# Shaping a minibinder against GreA

The starting design is an 81-residue minibinder that rests against bacterial transcription elongation factor GreA through two helices, its first strand and the adjoining loops. Every structure and outcome described here is a model's prediction, not a laboratory measurement.

Target sequence: MSNESNESNEIEQKKKKIKAELDKLKYEFKIELPKVIAEARAYGDLKENAEYHAARERQSFVQARIGQLGQQLAQLNDIDLSSLPADRVGYGSTVTVISRDTDDRVEFTFVSSNEVNPSEGKISLSSPVGLALQNKTVGDEVQVVIPTGKRTYYLEKLVTLHGNELEKKAE

Starting binder: MEVVLRIPLPVKTREQAEIMAYPPPADLVALIERHKGEVPDFDLDPARILASPPGPEGYDAYLYRDDDGDFYLVVVRREDQ

Co-folded model of the target and the binder:
Amino acid sequence: MSNESNESNEIEQKKKKIKAELDKLKYEFKIELPKVIAEARAYGDLKENAEYHAARERQSFVQARIGQLGQQLAQLNDIDLSSLPADRVGYGSTVTVISRDTDDRVEFTFVSSNEVNPSEGKISLSSPVGLALQNKTVGDEVQVVIPTGKRTYYLEKLVTLHGNELEKKAE
Amino acid sequence: MEVVLRIPLPVKTREQAEIMAYPPPADLVALIERHKGEVPDFDLDPARILASPPGPEGYDAYLYRDDDGDFYLVVVRREDQ
Repeated sequence: MSNESNESNEIEQKKKKIKAELDKLKYEFKIELPKVIAEARAYGDLKENAEYHAARERQSFVQARIGQLGQQLAQLNDIDLSSLPADRVGYGSTVTVISRDTDDRVEFTFVSSNEVNPSEGKISLSSPVGLALQNKTVGDEVQVVIPTGKRTYYLEKLVTLHGNELEKKAE
Repeated sequence: MEVVLRIPLPVKTREQAEIMAYPPPADLVALIERHKGEVPDFDLDPARILASPPGPEGYDAYLYRDDDGDFYLVVVRREDQ
């Protein structure tokens, strides 16, 4: 099976999780909360005020959460693996670079800003190194400008979101 | 000043750490929001700051190396006047 079907499966798993949470929240919003509000009104006393307010606050939160998850799902539906570069650095690429100054190697993965997690080596294409490496491939050298100076890196290994693995050992 | 973020970097050298130490300010905002309500138990020693990447408005960011030689991205909130 191709690497594209493995990555499509992972995106579909994320979509399934979001859809499941959306289904729960929509049921709460359309069915459960209106019942709670209606029951609160049926009592017509101090209890109604507190329960009514709590239900309305929950309703507002659930509505906002539904909007947020819907936006995340729309973003996942816009991912088209056929439009992403299969042999160059882009979204979802994992790279290994070598510093030409120190021969140190480092591996990291390019993700969107809402997925950034430096402790897992996940950084964005908007970072200085991301801007320098975007659309590059193995064997390329890039200069990254940071406040402490310019650094030169050699792109030794690239694993694209498609699962293609490219490598060109430094000489 | 108040430390709001302390993220360990999975690296062994300063050169490796510097690749991860310069997220754009928007990425730092996302990280701060994701870790909102988590207060690091951490005394920042200014002598151990290695670099100061750009921070979002109202915040300073630091590349930091602790006593054990481990690298961190540290973010602090400036006190308002």

The binder's first helix sets Ile19 into a hydrophobic patch formed by target Val106, Phe108, Val129 and Tyr153, while binder Glu15 and Glu18 pair with target Arg151. On the binder's second helix, Asp27 and Arg34 form hydrogen bonds with target loop residues. Each step changes the incumbent, meaning the best binder so far.

## 1. How does Y22F+R34Y affect recognition of the target?

Predicted recognition suffers badly. In the incumbent, loop residue Tyr22 lies against target Pro128, Ile146 and Pro147, and binder Arg34 hydrogen-bonds to the backbone of target Val116. The variant cannot be placed reliably, so its contacts are unknown, and this step alone cannot separate the two changes. Both are dropped.

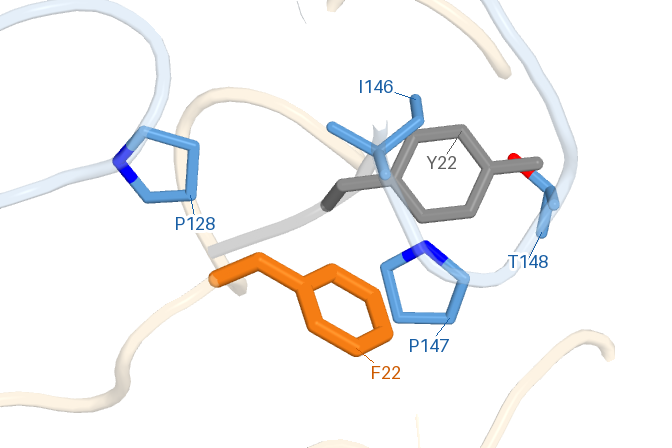
Y22F beside target Pro128, Ile146, Pro147 and Thr148, with the old side chain gray, the new one orange and target residues blue. In every panel, a dashed line is a polar contact in that particular model; some don't hold up in repeat predictions, and the text doesn't count them.

## 2. What impact does D27N have on binding strength?

Computed binding strength falls sharply. Binder Asp27 hydrogen-bonds to target Ser113 and Ser124. Asparagine still touches target Ser113 and Val116 but makes neither bond. Since the two side chains are similar in size, the likely cause is chemical: a carboxylate accepts hydrogen bonds from hydroxyls more strongly than an amide does. Asp27 stays.

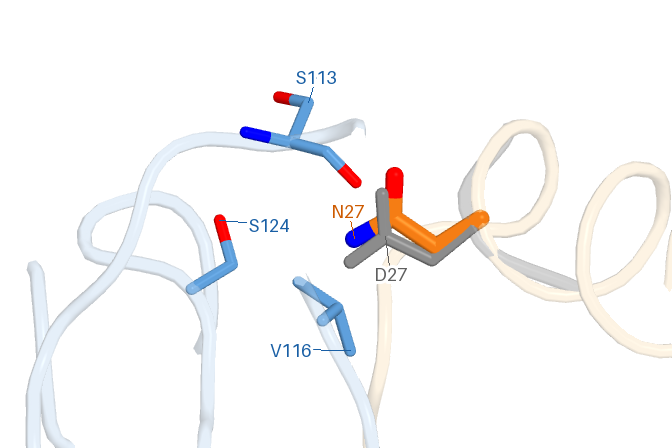
D27N with target Ser113, Val116 and Ser124, the old binder overlaid on the new pose.

## 3. Does the Y22F variant bind better or worse than the incumbent?

Better; predicted binding improves, and Y22F is carried forward. Without its hydroxyl, the ring keeps target Ile146 and Pro147 but leaves Pro128. Binder Glu18 gains contact with target Thr148, while binder Glu15 loses its hydrogen bond to target Tyr153. These trades do not clearly explain the gain. The result does implicate R34Y in step 1, as it is the only difference between the two variants.

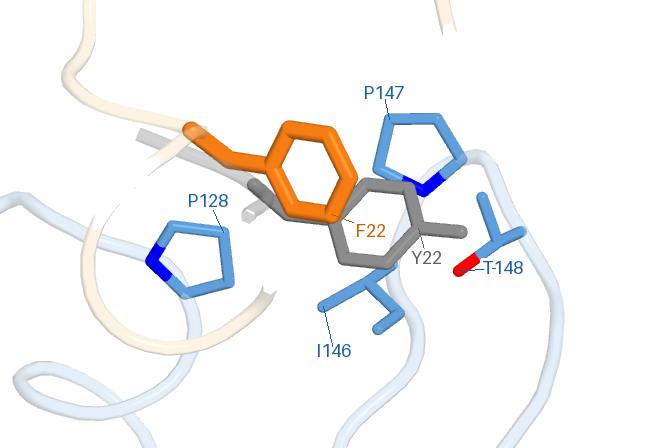
Y22F near target Pro128, Ile146, Pro147 and Thr148.

## 4. What does E18R+D27L do to recognition?

Modelled recognition suffers greatly, and no dependable pose emerges. Binder Glu18 loses the negative charge that pairs with target Arg151, and leucine at binder position 27 cannot hydrogen-bond to target Ser113 or Ser124. Charge repulsion, lost bonds or both could be responsible. The incumbent stands.

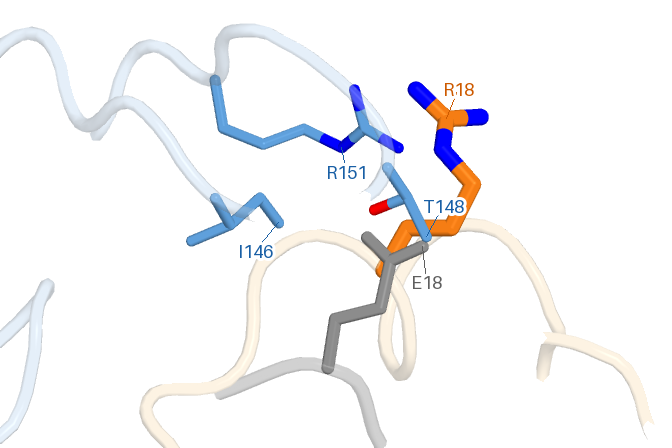
E18R overlaid on the earlier pose, with target Ile146, Thr148 and Arg151.

## 5. How does binding strength respond to I7L+F22S?

Predicted strength decreases. On the binder's first strand, Leu7 keeps isoleucine's contact with target Pro118 but loses Ser119. Binder Ser22 gives up the ring's packing against target Ile146 and Pro147 and only grazes Ser127 and Pro128. Binder Ile19 also loses target Val129. Reduced nonpolar packing is a plausible cause, though neither change is isolated. Neither is kept.

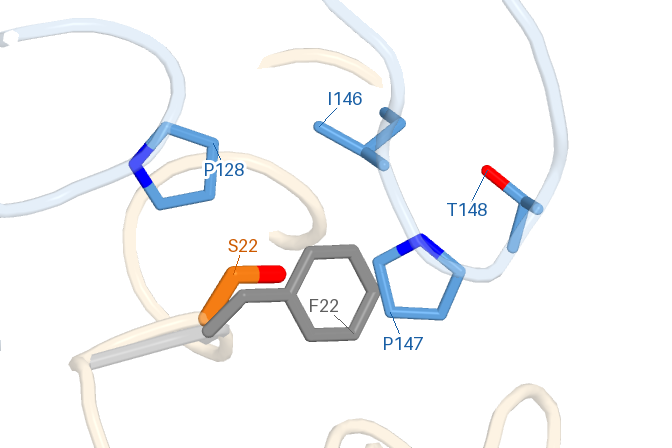
F22S beside target Pro128, Ile146, Pro147 and Thr148.

## 6. Would I19H+E33V bind better or worse than the incumbent?

Much worse; expected binding drops steeply, and the variant has no trustworthy placement. Binder Ile19 occupies the target's hydrophobic patch in the incumbent, whereas Glu33, on the binder's second helix, has no steady contact. That makes the polar histidine the likelier culprit, although the two changes are not tested apart. Both are discarded.

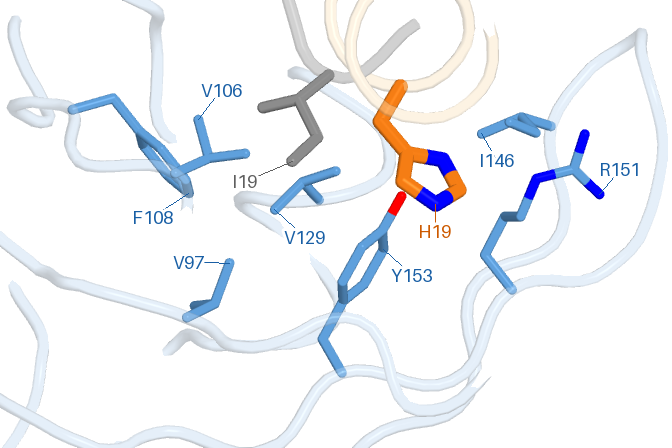
I19H overlaid on the earlier pose, among target residues including Val106, Phe108, Val129 and Tyr153.

## 7. How well does the binder recognise GreA with I19V+R34T?

Recognition is predicted to suffer. Binder Val19 touches the same patch residues as isoleucine, with one carbon fewer. Binder Thr34 loses arginine's hydrogen bonds to the backbone of target Asn114 and Val116, probably because it is too short. New contacts elsewhere, including binder Val29 against target Phe61, do not compensate. Either change may contribute, and the incumbent remains.

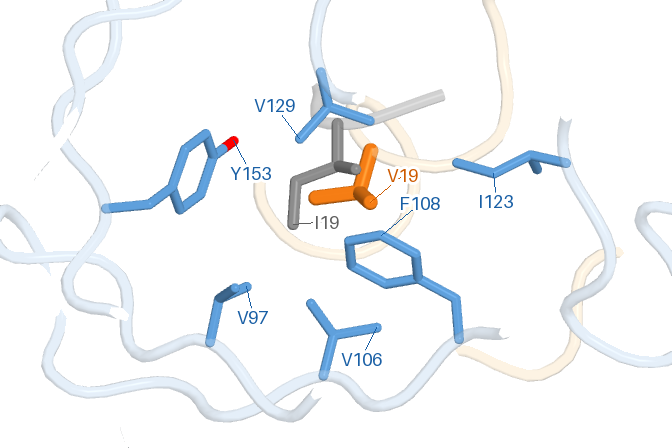
I19V among target Val97, Val106, Phe108, Ile123, Val129 and Tyr153.

## 8. What is the effect of P10F on binding strength?

Computed strength decreases greatly. Pro10 sits in a binder loop against target Ser119, and with phenylalanine there the complex has no reliable arrangement. Losing proline's backbone constraint or adding bulk might unsettle this design, but there are no new contacts to check either idea against. The change is not adopted here.

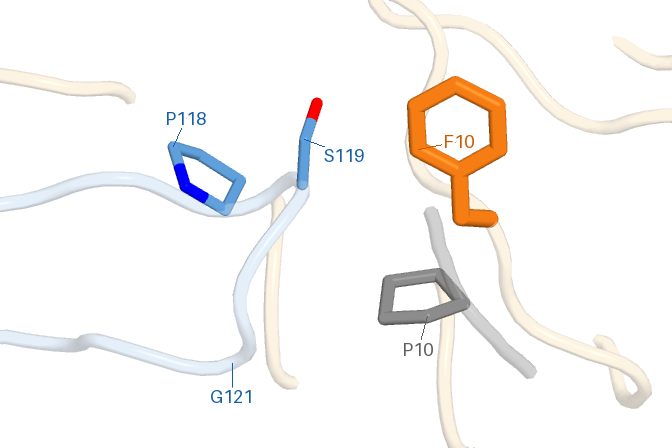
P10F near target Pro118, Ser119 and Gly121.

## 9. Is E2R+F22D a better or worse binder than the incumbent?

Worse; modelled binding drops. Position 2, on the binder's first strand, has no steady target contact before or after. Binder Asp22 touches target Pro128 but abandons Ile146 and Pro147. A short, charged side chain probably suits this nonpolar surface poorly, though an indirect effect of E2R is possible. The incumbent is unchanged.

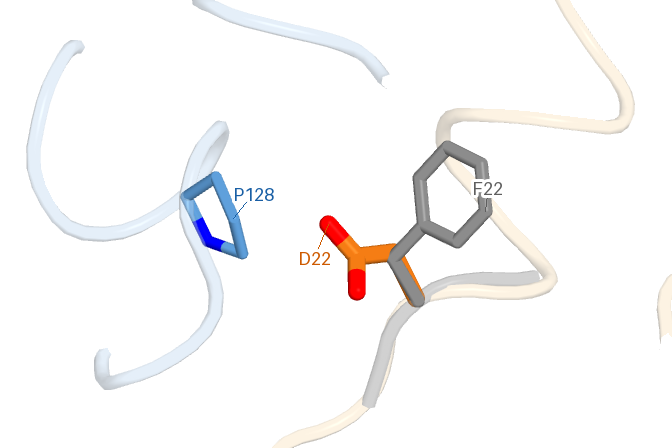
F22D with target Pro128, the old binder overlaid on the new pose.

## 10. What happens to recognition with F22E+K36P?

Predicted recognition suffers severely. Binder Glu22 leaves target Ile146 and Pro147 to touch Val116 and hydrogen-bond with Ser124. The pose shifts: binder Pro24 loses target Ser126 and Ser127, and binder Asp27 loses its bond to target Ser113. Binder loop position 36 has no steady contact either way, although proline could alter the backbone. The new bonds apparently cannot repay the disruption, and both changes are dropped.

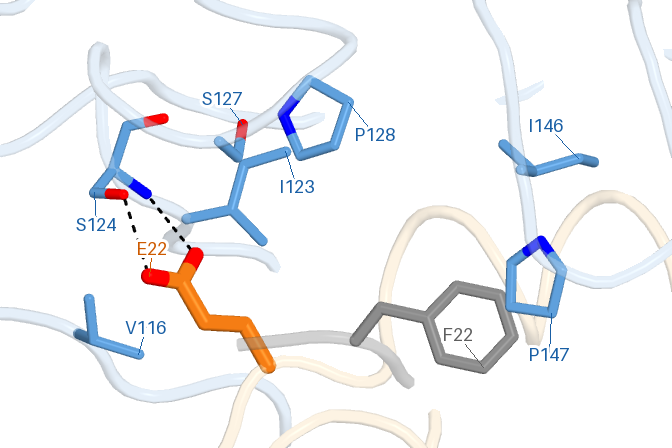
F22E with target residues including Val116, Ser124, Ile146 and Pro147.

## 11. How does M20L+F22Y influence binding strength?

Predicted strength increases, and this variant becomes the incumbent. On the binder's first helix, Leu20 keeps methionine's contact with target Gly121 but loses Ile123. The restored binder Tyr22 regains target Pro128 alongside Ile146 and Pro147.

This design differs from the start only by M20L, so leucine earns the credit for the gain over the start, though the contacts do not show why. Whether tyrosine or phenylalanine works better alongside Leu20 is untested.

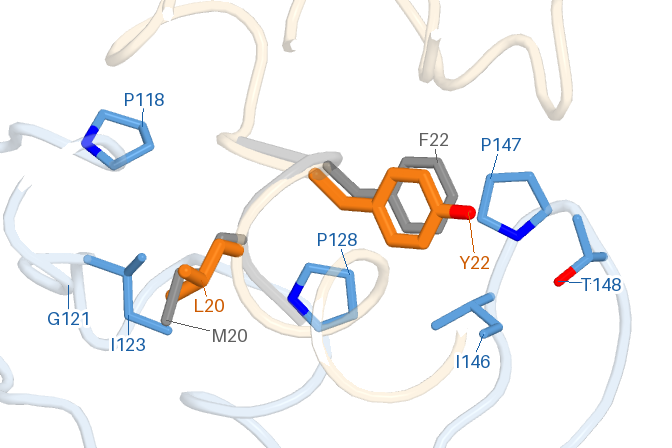
M20L+F22Y with target residues including Gly121, Ile123, Pro128, Ile146 and Pro147.

## 12. Compared with the incumbent, does L20V+R34I bind better or worse?

Far worse; computed binding drops heavily. Binder Val20 touches target Ile123 instead of Gly121, and binder Ile34 loses arginine's bonds to the backbone of target Asn114 and Val116. That loss echoes step 7, but valine is also less favourable in a helix than leucine, so the blame may be shared. Leu20 and Arg34 stay.

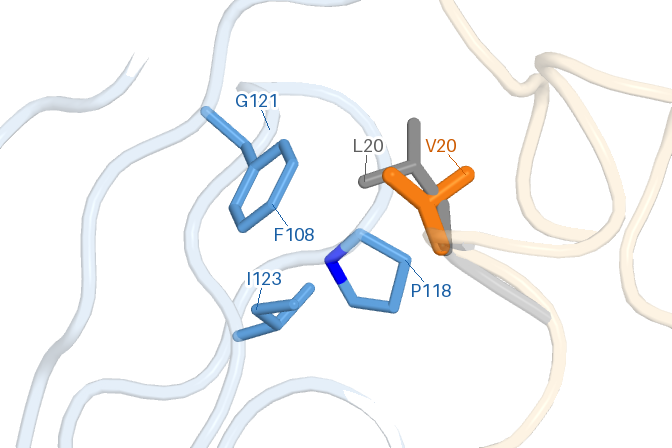
L20V near target Phe108, Pro118, Gly121 and Ile123.

## 13. How is recognition affected by H35N+A61V?

Modelled recognition suffers greatly, with no convincing pose. Neither His35, on the binder's second helix, nor Ala61, on its second strand, steadily touches the target in the incumbent, so contacts do not explain the result. A disturbance of the binder's own fold is one possibility. Neither change is kept.

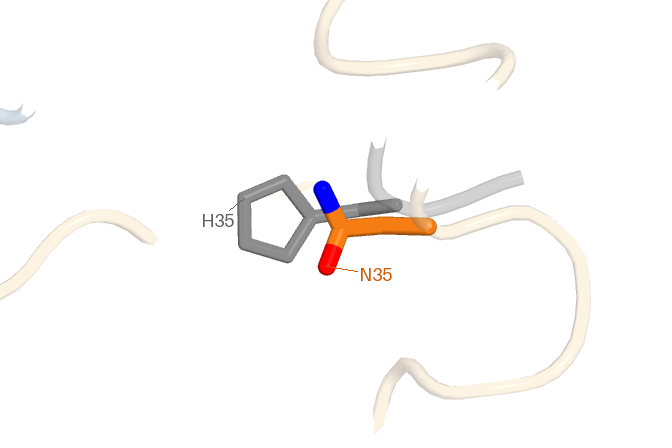
H35N overlaid on the earlier pose, with no target residue near enough to draw.

## 14. What does D27E+R34D do to binding strength?

Expected strength decreases. Binder Glu27 preserves the hydrogen bonds to target Ser113 and Ser124, consistent with that site suiting a carboxylate. Binder Asp34 loses arginine's hold on the target backbone, and binder Glu15 loses target Ser99. The contacts point more toward R34D, without proving D27E harmless. The incumbent holds.

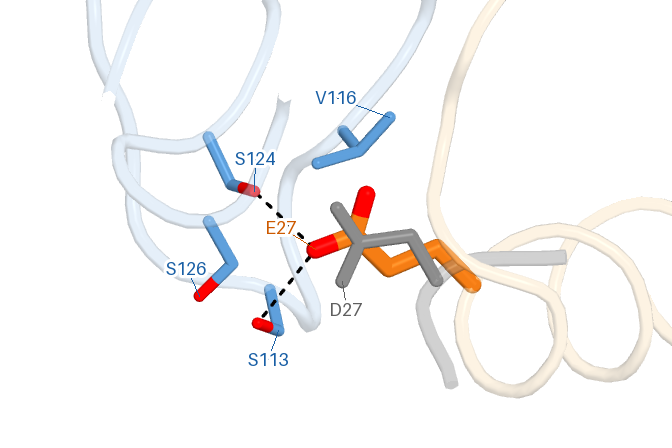
D27E beside target Ser113, Val116, Ser124 and Ser126.

## 15. Would the P10F+A30E variant bind GreA better or worse than the incumbent?

Better; predicted binding improves, and both changes are carried forward. On the binder's second helix, Ala30 only brushes target Ser113, whereas the longer, negative Glu30 forms a salt bridge with target Arg65 and rests against Asn114. Binder Phe10 keeps proline's contact with target Ser119, and the backbone of binder Pro8 gains a hydrogen bond to that serine.

The salt bridge is an appealing explanation, since P10F alone fares badly in step 8. However, that step uses a different incumbent, and A30E is not tested alone.

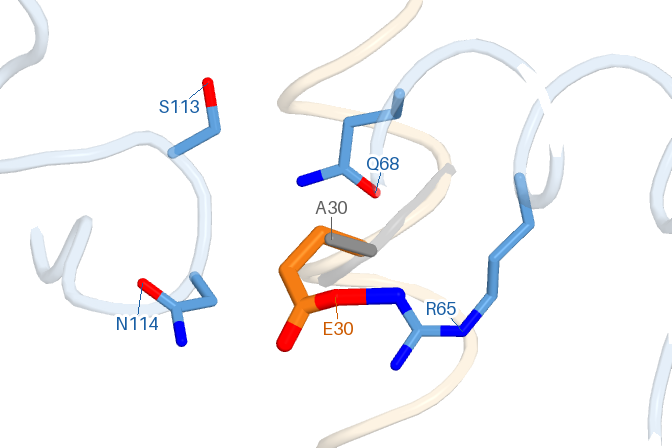
A30E with target Arg65, Gln68, Ser113 and Asn114, the old binder overlaid on the new pose.

## 16. What effect does Q16A+L44F have on recognition?

Predicted recognition looks essentially the same. On the binder's first helix, Ala16 touches target Val106 as glutamine does, suggesting that the longer side chain adds little. Binder loop position 44 has no steady contact in either form. Binder Glu15 loses its hydrogen bond to target Ser99 with no clear net cost. The incumbent is retained.

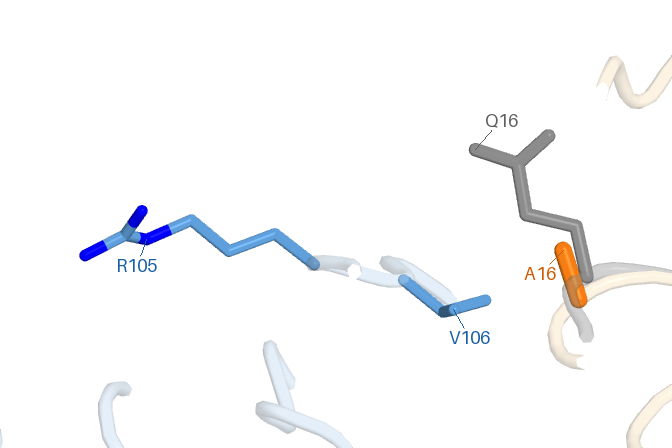
Q16A beside target Arg105 and Val106.

## The resulting design

The best design overall comes from step 15 and carries P10F+M20L+A30E relative to the start. It is predicted to bind far better than the starting design, and its interface is modelled with confidence.

Final binder: MEVVLRIPLFVKTREQAEILAYPPPADLVELIERHKGEVPDFDLDPARILASPPGPEGYDAYLYRDDDGDFYLVVVRREDQ

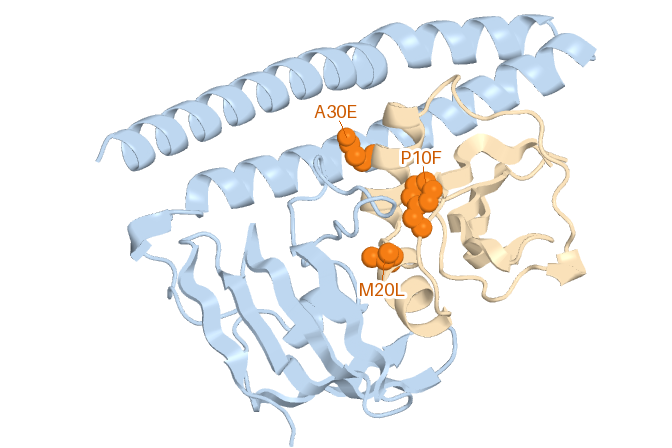
The whole final complex, with the target pale blue, the binder pale orange and the side chains that differ from the start as orange spheres.

## What GreA wants from a binder

The predictions favor nonpolar packing flanked by well-placed polar groups. Binder position 19 suits isoleucine against target Val106, Phe108, Val129 and Tyr153. Binder position 20 favors leucine over methionine, and position 22 suits an aromatic ring, tyrosine or phenylalanine, against target Ile146 and Pro147.

Around this packing, the favored binder offers a carboxylate at position 27 to target Ser113 and Ser124, and a long hydrogen-bond donor, Arg34, to the backbone of target Asn114 and Val116. It keeps Glu15 and Glu18 facing target Arg151. Its Glu30, introduced together with Phe10, reaches target Arg65, while its Val29, Ile32 and Glu33 rest against target Phe61.

The predictions argue most directly against replacing binder Asp27 with asparagine. Paired changes also caution against histidine or valine at binder position 19, small polar or acidic residues at 22, a positive charge at 18, and giving up Arg34. Even binder positions without steady target contacts, such as 35 and 61, should not be assumed free to change.